A minibinder for a DUF5666 domain-containing protein

Target, from a DUF5666 domain-containing protein of Actinomycetes: MRGTVAALLGCLVLTGCASDWQAEVTYEVTKVYDYKMSAGSDPVKRAQLELSGSAPSGVLAKDSLSPQTVDLADISGSAEVGDKVTCTAKQHSRGATQTNPVQTELSGCRKA

Starting minibinder, 91 residues: MSLFFNRLSLLQQRFRHYKDVWRLIHIIKEALKYNVEEPDEGSYEGINELRKLIYKLEEEAKKRGAPPEVLKEAVDLINTIISEIIRELEQ

A model of the two together, with the target as the first chain:
Amino acid sequence: MRGTVAALLGCLVLTGCASDWQAEVTYEVTKVYDYKMSAGSDPVKRAQLELSGSAPSGVLAKDSLSPQTVDLADISGSAEVGDKVTCTAKQHSRGATQTNPVQTELSGCRKA
Amino acid sequence: MSLFFNRLSLLQQRFRHYKDVWRLIHIIKEALKYNVEEPDEGSYEGINELRKLIYKLEEEAKKRGAPPEVLKEAVDLINTIISEIIRELEQ
């Protein structure tokens, strides 16, 4: 009950309008792999993140929250498959369409 | 599909004086080409990355005052190419 109250207070403070959402989200690392965005780019190590537990209250789009990917170098600590990672997740509904749905931006990812 | 990429390159040049916008369109174009050539399960990750880049593109263009009508044309074309990739994945 105490943690739920704190999470709700955090969401209220960070959510200034109906079209924005932000919360701390815990993921599990399910895969680490090399990723190339284009033929000419250097490969980078990436982590695939799957939601650990229930989605936080007030999330704008649950299906955009997980799965997620981040560059492995952007996770504080030496994350490996099976590790828990906590990130700040932000969602914006402005500009979302059928072909460009609500997107999740992850930041501040750290090994939990 | 080559006609779409040729048109996207022409639209990109309309932003030659907005270097960060031009660069974002370049990155998006190269990622689109990569995901068009061999659509597979990994292409869904590429599509998600492309959607994030489109959001960045729109924010950067707004910040720089780039012409919104040309930007809309470019974004519509990018979304058309993404829709073609999705259609091929669903075959």
């Amino acid at each position: 009950m105490r943690g739920t109250v704190a999470a709700l207070l955090g969401c209220l403070v960070l959510t200034g309008c109906a079209s924005d959402w932000q919360a701390e989200v815990t993921y599990e690392v399910t895969k680490v792999y090399d990723y190339k965005m284009s033929a000419g780019s250097d490969p980078v190590k990436r982590a695939q993140l799957e939601l650990s537990g229930s989605a936080p209250s007030g999330v704008l789009a649950k299906d955009s929250l997980s799965p997620q990917t981040v560059d492995l170098a952007d996770i504080s600590g030496s994350a490996e498959v099976g590790d828990k990672v906590t990130c700040t997740a932000k969602q914006h509904s402005r500009g979302a369409t059928q072909t460009n749905p609500v997107q999740t931006e992850l930041s501040g990812c750290r090994k939990a | 599909m080559s006609l779409f990429f040729n048109r996207l390159s022409l639209l990109q040049q309309r932003f030659r004086h907005y270097k960060d916008v031009w660069r974002l369109i370049h990155i998006i174009k190269e990622a689109l080409k990569y995901n068009v050539e061999e659509p597979d399960e990994g292409s869904y990750e590429g599509i998600n990355e492309l959607r994030k880049l489109i959001y960045k593109l729109e924010e950067e263009a707004k910040k720089r005052g780039a012409p919104p009508e040309v930007l809309k044309e470019a974004v519509d074309l990018i979304n058309t190419i993404i829709s073609e990739i999705i259609r091929e994945l669903e075959q």

The site combined strands and loops. The target's strands presented Tyr33, Tyr35, Arg46, Gln68, Thr69 and His92, while its loops supplied Lys36 to Ala39, Arg94 and residues from Thr99 to Thr104. The starting binder met this surface mainly with helix 3, joined by Tyr34 of helix 2. The structures and binding effects described here, however plausible, were all predicted rather than measured.

1. The first candidate paired Tyr55→Arg in helix 3 with Ser83→Glu in helix 4. The tyrosine had rested against target His92, and the serine had grazed target Thr99. With these mutations, the predicted association with the target seemed to hold. Arg55 exchanged the histidine contact for a salt bridge to target Glu105, and Glu83 settled against Thr99. Gains and losses may have cancelled, and the starting design was retained.

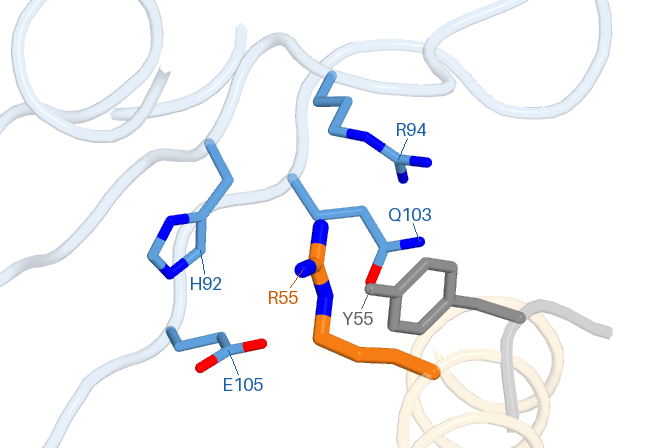
Tyr55→Arg near target His92 and Glu105, with the old side chain in gray, the new one in orange and target residues in blue. Each close-up shows one of several predicted models, with close polar atoms joined by dashes; the text follows the consensus of the predictions, so the two can differ.

2. Glu49→Gln altered a helix 3 residue that lay against target Tyr35 and formed a salt bridge with target Arg46. Modelled against the target, this variant showed a loss in affinity. No reliable bound arrangement emerged. Glutamine has nearly the shape of glutamate but no charge, so the result suggested that the ion pair mattered.

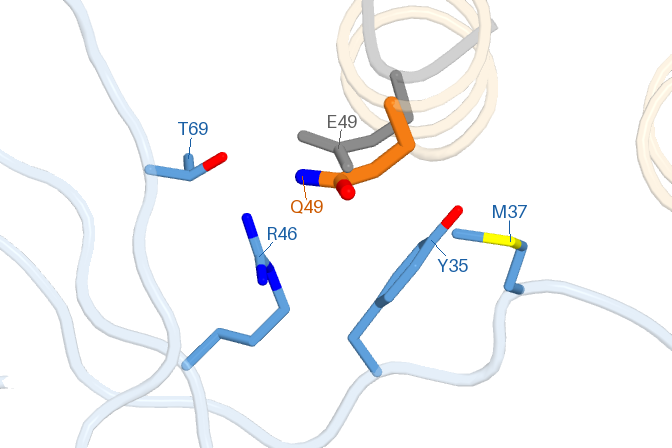
Glu49→Gln beside target Tyr35, Met37, Arg46 and Thr69.

3. Glu49→Gln was next combined with Ala31→Leu, at a helix 2 position that brushed target Met37 and Ser38. After both mutations, the binder was expected to bind more loosely than the starting design. Its placement was uncertain, and the larger hydrophobic side chain apparently could not make up for the missing charge.

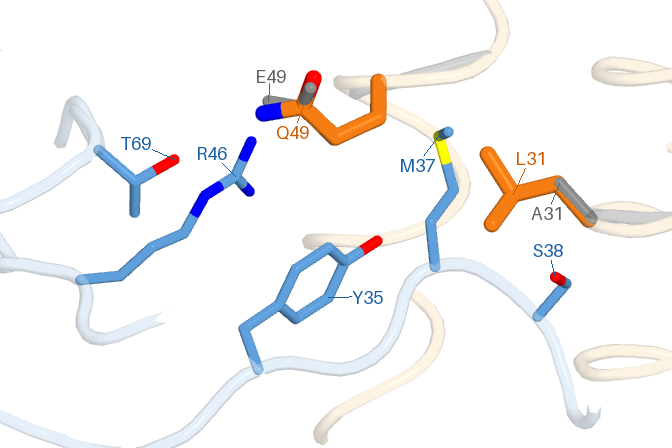
Glu49→Gln and Ala31→Leu, overlaid on the earlier design's pose, near target Tyr35, Met37, Ser38 and Arg46.

4. Leu53→Phe enlarged a helix 3 residue in contact with target Met37, while Asn79→Ala trimmed a helix 4 residue at the fringe of target Thr99 and Asn100. In sum, the pair was a predicted setback. The complex could not be modelled with confidence. A rigid ring may have fitted poorly against the methionine, but neither mutation was examined alone.

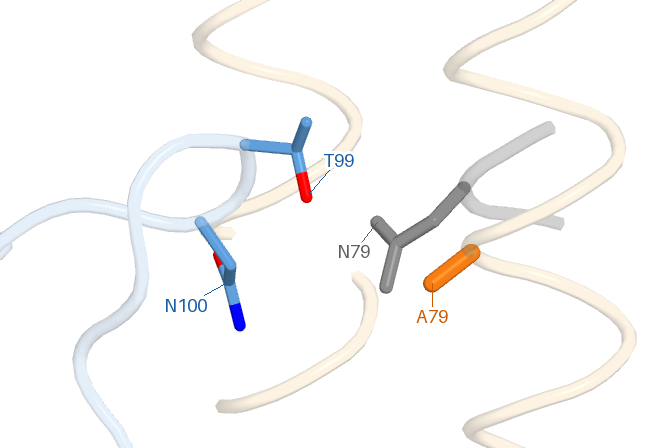
Asn79→Ala, overlaid on the earlier design's pose, near target Thr99 and Asn100.

5. Gly46→Leu added a side chain where helix 3 had only skimmed target Tyr35. Computed binding after this mutation was weaker. Leucine generally suits a helix better than glycine does, so its branched, nonpolar tip may have been a poor match for the surroundings, although there was no dependable structure to show this.

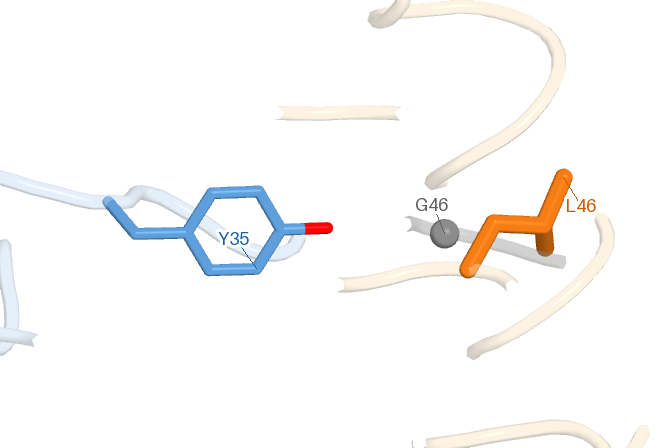
Gly46→Leu next to target Tyr35.

6. Glu30→Gln and Glu45→Asn each removed a negative charge. Glu30, in helix 2, had scarcely reached target Ser38. Glu45, in helix 3, had lain against target Tyr33 and Tyr35, hydrogen-bonded to the former and paired with target Arg46. With these mutations, the modelled association seemed to deteriorate. No convincing binding geometry was found. The shorter, neutral Asn45 was the likelier cause, given the contacts at stake, but the effects were not separated.

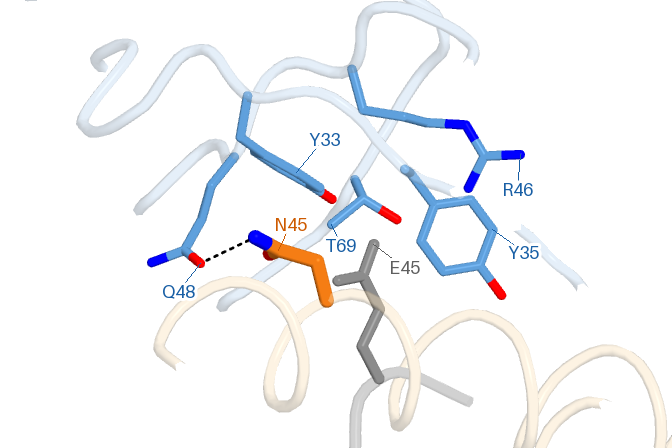
Glu45→Asn among target Tyr33, Tyr35, Arg46 and Thr69.

7. Glu49→Asp shortened by one methylene the acid that contacted target Tyr35 and Arg46. After this mutation, the binder was predicted to bind far more tightly, and it became the best design so far. Asp49 kept the salt bridge, gained a hydrogen bond to target Tyr35 and met target Met37. Farther along the helix, binder Tyr55 came against target Arg94. The shorter side chain probably placed the same charge more precisely, with less flexibility to lose on binding.

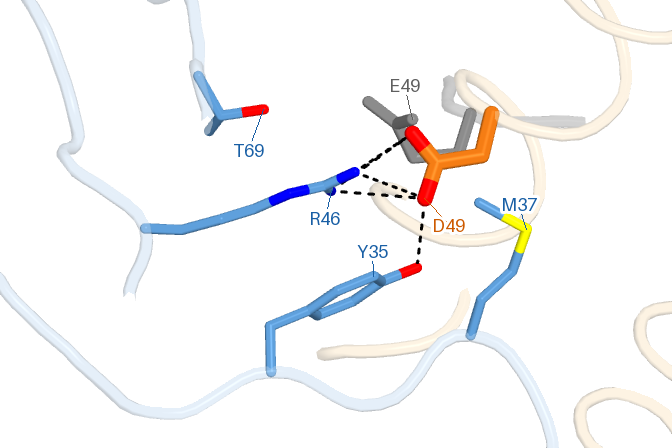
Glu49→Asp with target Tyr35, Met37, Arg46 and Thr69.

8. On the Asp49 design, Gly42→His changed a loop residue that had no lasting contact with the target. This variant registered a loss in predicted affinity and was set aside. His42 lay against target Tyr33 and Tyr35, and backbone hydrogen bonds appeared from binder Gly46 to target Tyr35 and from binder Arg51 to target Gln103. These added contacts did not explain the result; giving up glycine's flexibility may have carried a cost.

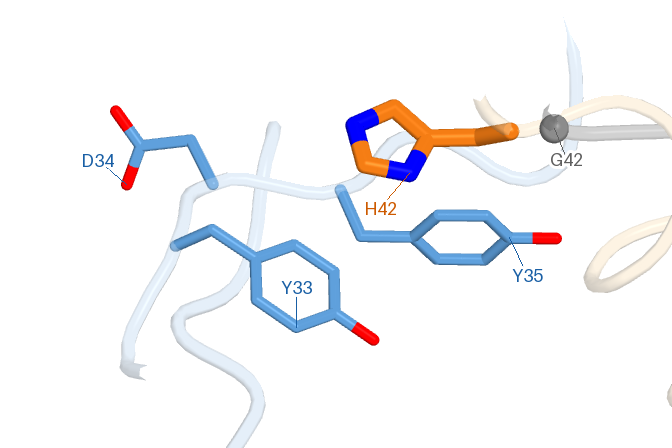
Gly42→His facing target Tyr33, Asp34 and Tyr35.

9. Glu58→Tyr replaced a helix 3 residue that, in the Asp49 design, formed a salt bridge with target Arg94. The predicted result was a large setback. The binder could no longer be placed with confidence. Tyrosine cannot supply the negative charge, which suggested that this ion pair helped to secure the far end of the helix.

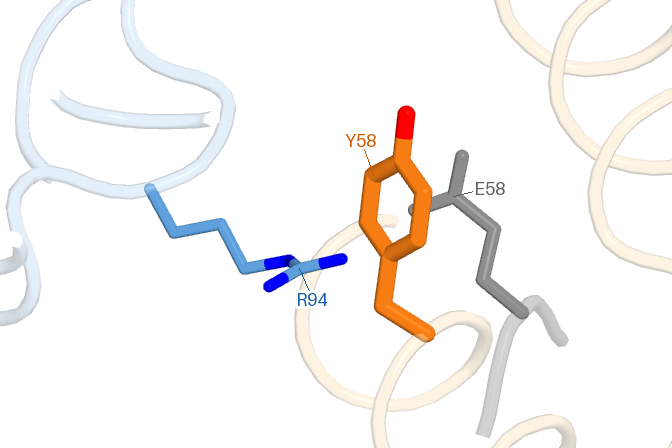
Glu58→Tyr opposite target Arg94.

10. Gly42→His was tried together with Gly46→Arg. Of the two glycines, only Gly46 had even a light steady contact, with target Tyr35. Predicted binding after the pair was stronger, and both joined Asp49 in the best design so far. His42 again met target Tyr33 and Tyr35, while the binder's new Arg46 lay along target Tyr35 and Met37 and hydrogen-bonded to the backbone of target Lys36. Binder Leu50 gained contact with Met37, although Asp49 and Tyr55 lost their packing against target Tyr35 and Arg94, respectively. Since His42 alone had been unfavorable, the arginine made the difference in this setting. Unlike leucine, it offered both a slender chain for packing and a polar tip, a likely reason for its fit.

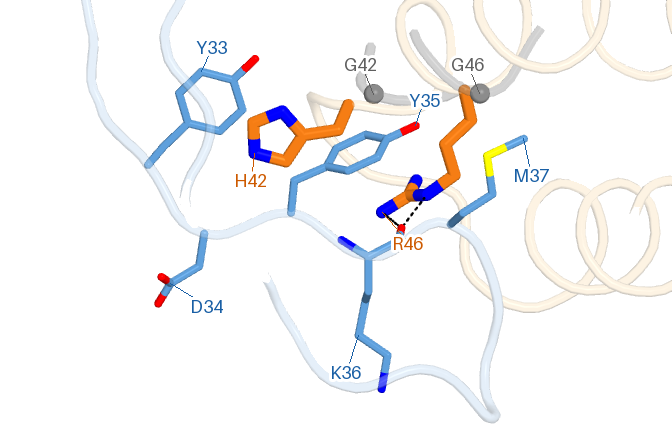
Gly46→Arg and Gly42→His along target residues Tyr33 to Met37.

11. Tyr34→Leu removed the helix 2 ring that spanned the target loop from Lys36 to Ala39. With this mutation, the computed association seemed to weaken relative to the best design so far. Leu34 reached only target Ser38. Hydrophobic character alone was apparently no substitute for the length and broad face of tyrosine.

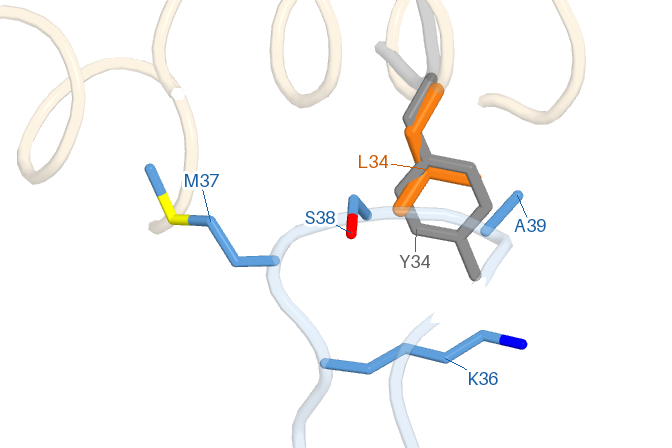
Tyr34→Leu beside target Lys36, Met37, Ser38 and Ala39.

12. Glu45→Gln neutralized a residue that by now hydrogen-bonded to target Tyr33 and Thr69, touched target Tyr35 and paired with target Arg46. The variant showed a loss in modelled affinity. Gln45 kept the hydrogen bond to Tyr33 and some contact with Thr69, but lost the salt bridge, the Thr69 hydrogen bond and the packing against the rings. As the size hardly changed, the carboxylate itself seemed to hold this network together.

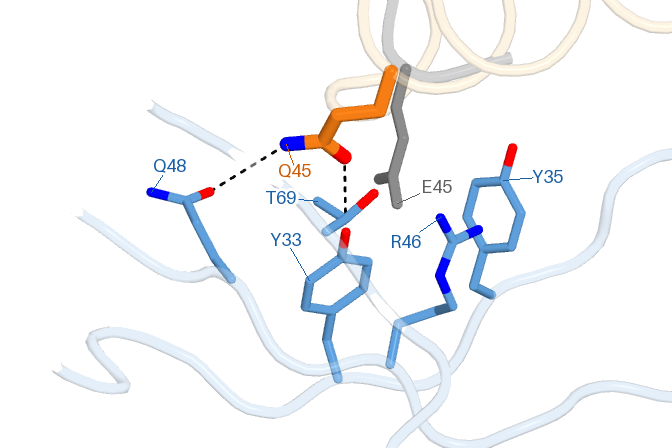
Glu45→Gln among target Tyr33, Tyr35, Arg46 and Thr69.

13. Ala31→Tyr and Tyr34→Asn in effect moved a ring one turn along helix 2. Ala31 had been resting on target Met37, and Tyr34 on the loop around it. After these mutations, the binder was expected to bind far more loosely. Tyr31 found no steady partner, Asn34 only grazed target Ser38, and the binder shifted. Its Arg46 gained contacts with the target's Met37 backbone and Ser38, and its Glu58 paired with target Arg94, but His42, Glu45 and Asp49 lost their packing against target Tyr33, Thr69 and Met37, respectively. Either the missing ring or the added bulk could have displaced it.

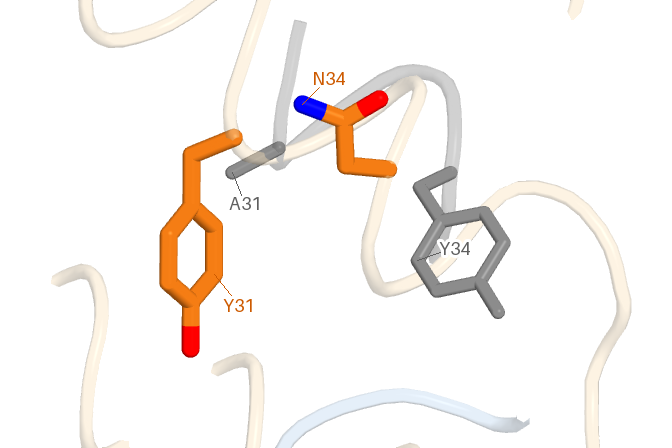
Tyr34→Asn and Ala31→Tyr, with the old binder overlaid on the new pose.

14. His42→Leu changed the loop residue lying against target Tyr33 and Tyr35. The prediction amounted to a large setback. No trustworthy complex was obtained. With arginine at binder position 46, a flat, polar ring may have suited these tyrosines better than a branched aliphatic group, even though histidine had not helped on its own.

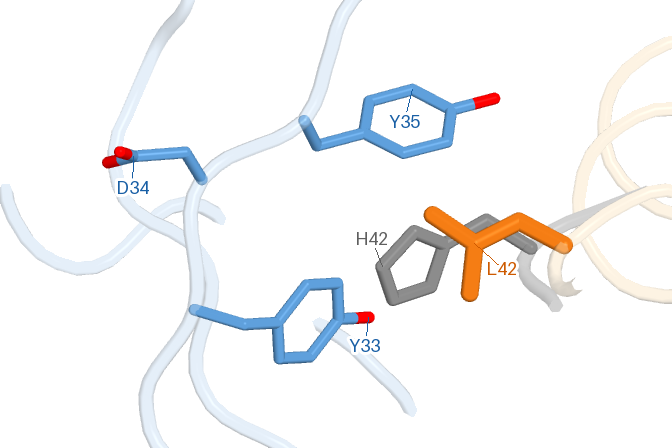
His42→Leu facing target Tyr33, Asp34 and Tyr35.

15. Leu50→Val shortened a helix 3 residue that leaned on target Met37. Binding after this mutation was predicted to be stronger, and Val50 entered the best design so far. The valine made only glancing contact with the methionine, so added packing could not account for the gain. It may have eased crowding around Met37, which several other binder residues also approached.

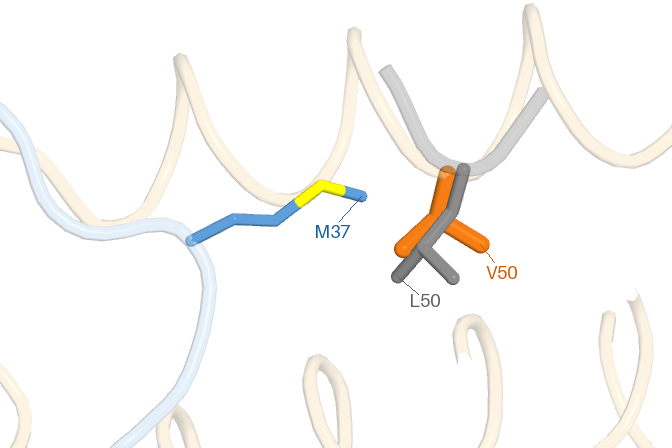
Leu50→Val next to target Met37.

16. Glu45→Ile and Asp49→Glu altered both acids that paired with target Arg46. Glu45 had also hydrogen-bonded to target Tyr33 and Thr69, and Asp49 to target Tyr35. With these mutations, the predicted association seemed to deteriorate sharply. Ile45 still touched Tyr33 and Thr69 but made no polar interactions, while Glu49 kept its salt bridge and Met37 contact without the hydrogen bond. Binder Tyr34 and Leu53 also parted from target Met37. Earlier candidates suggested that both mutations contributed, in unknown shares.

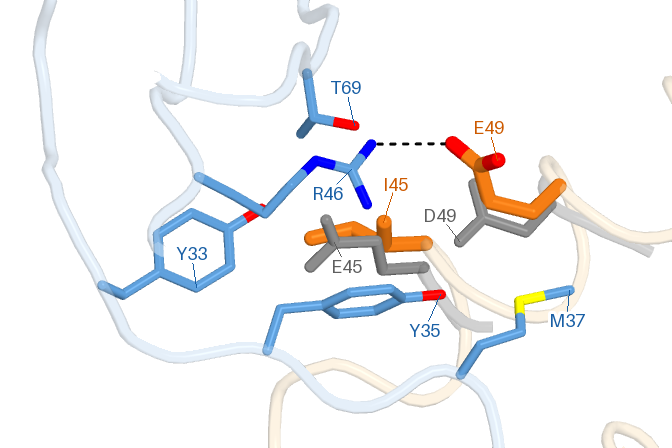
Glu45→Ile and Asp49→Glu with target Tyr33, Tyr35, Met37, Arg46 and Thr69.

The best design overall was candidate 15, which carried Gly42→His, Gly46→Arg, Glu49→Asp and Leu50→Val. It was predicted to bind far better than the starting design, and its interface was modelled with confidence.

Final sequence: MSLFFNRLSLLQQRFRHYKDVWRLIHIIKEALKYNVEEPDEHSYERINDVRKLIYKLEEEAKKRGAPPEVLKEAVDLINTIISEIIRELEQ

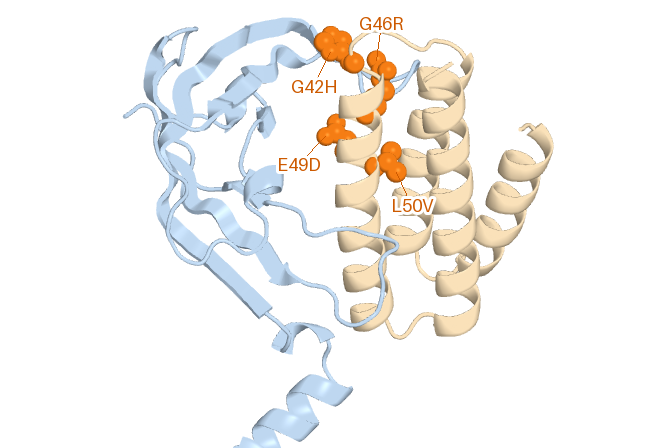
The final complex, with the target in pale blue, the binder in pale orange and the side chains that differ from the start as orange spheres.

For this target, the predictions favored a helix presenting two acids to target Arg46: glutamate at binder position 45, which also hydrogen-bonded to target Tyr33 and Thr69, and the shorter aspartate at 49, which bonded to target Tyr35. They favored arginine at binder position 46, reaching the target backbone at Lys36, accompanied by histidine at 42 against the target's tyrosines. Around target Met37 and its loop, the preferred binder residues were a broad tyrosine at 34 and a compact valine at 50, with Ala31 and Leu53 retained. Binder Arg51, Lys52 and Tyr55 completed the interface at target Gln68, His92, Pro101 and Gln103, although position 55 accepted arginine in one double mutant.

The predictions disfavored removing the charge at binder position 45, 49 or 58, placing leucine at 34, 42 or 46, and introducing His42 without the neighboring arginine. Larger residues at 31 and 53 also fared poorly, though only paired mutations tested them. Across the series, suitable charge, reach and shape appeared to matter more than simply adding contact.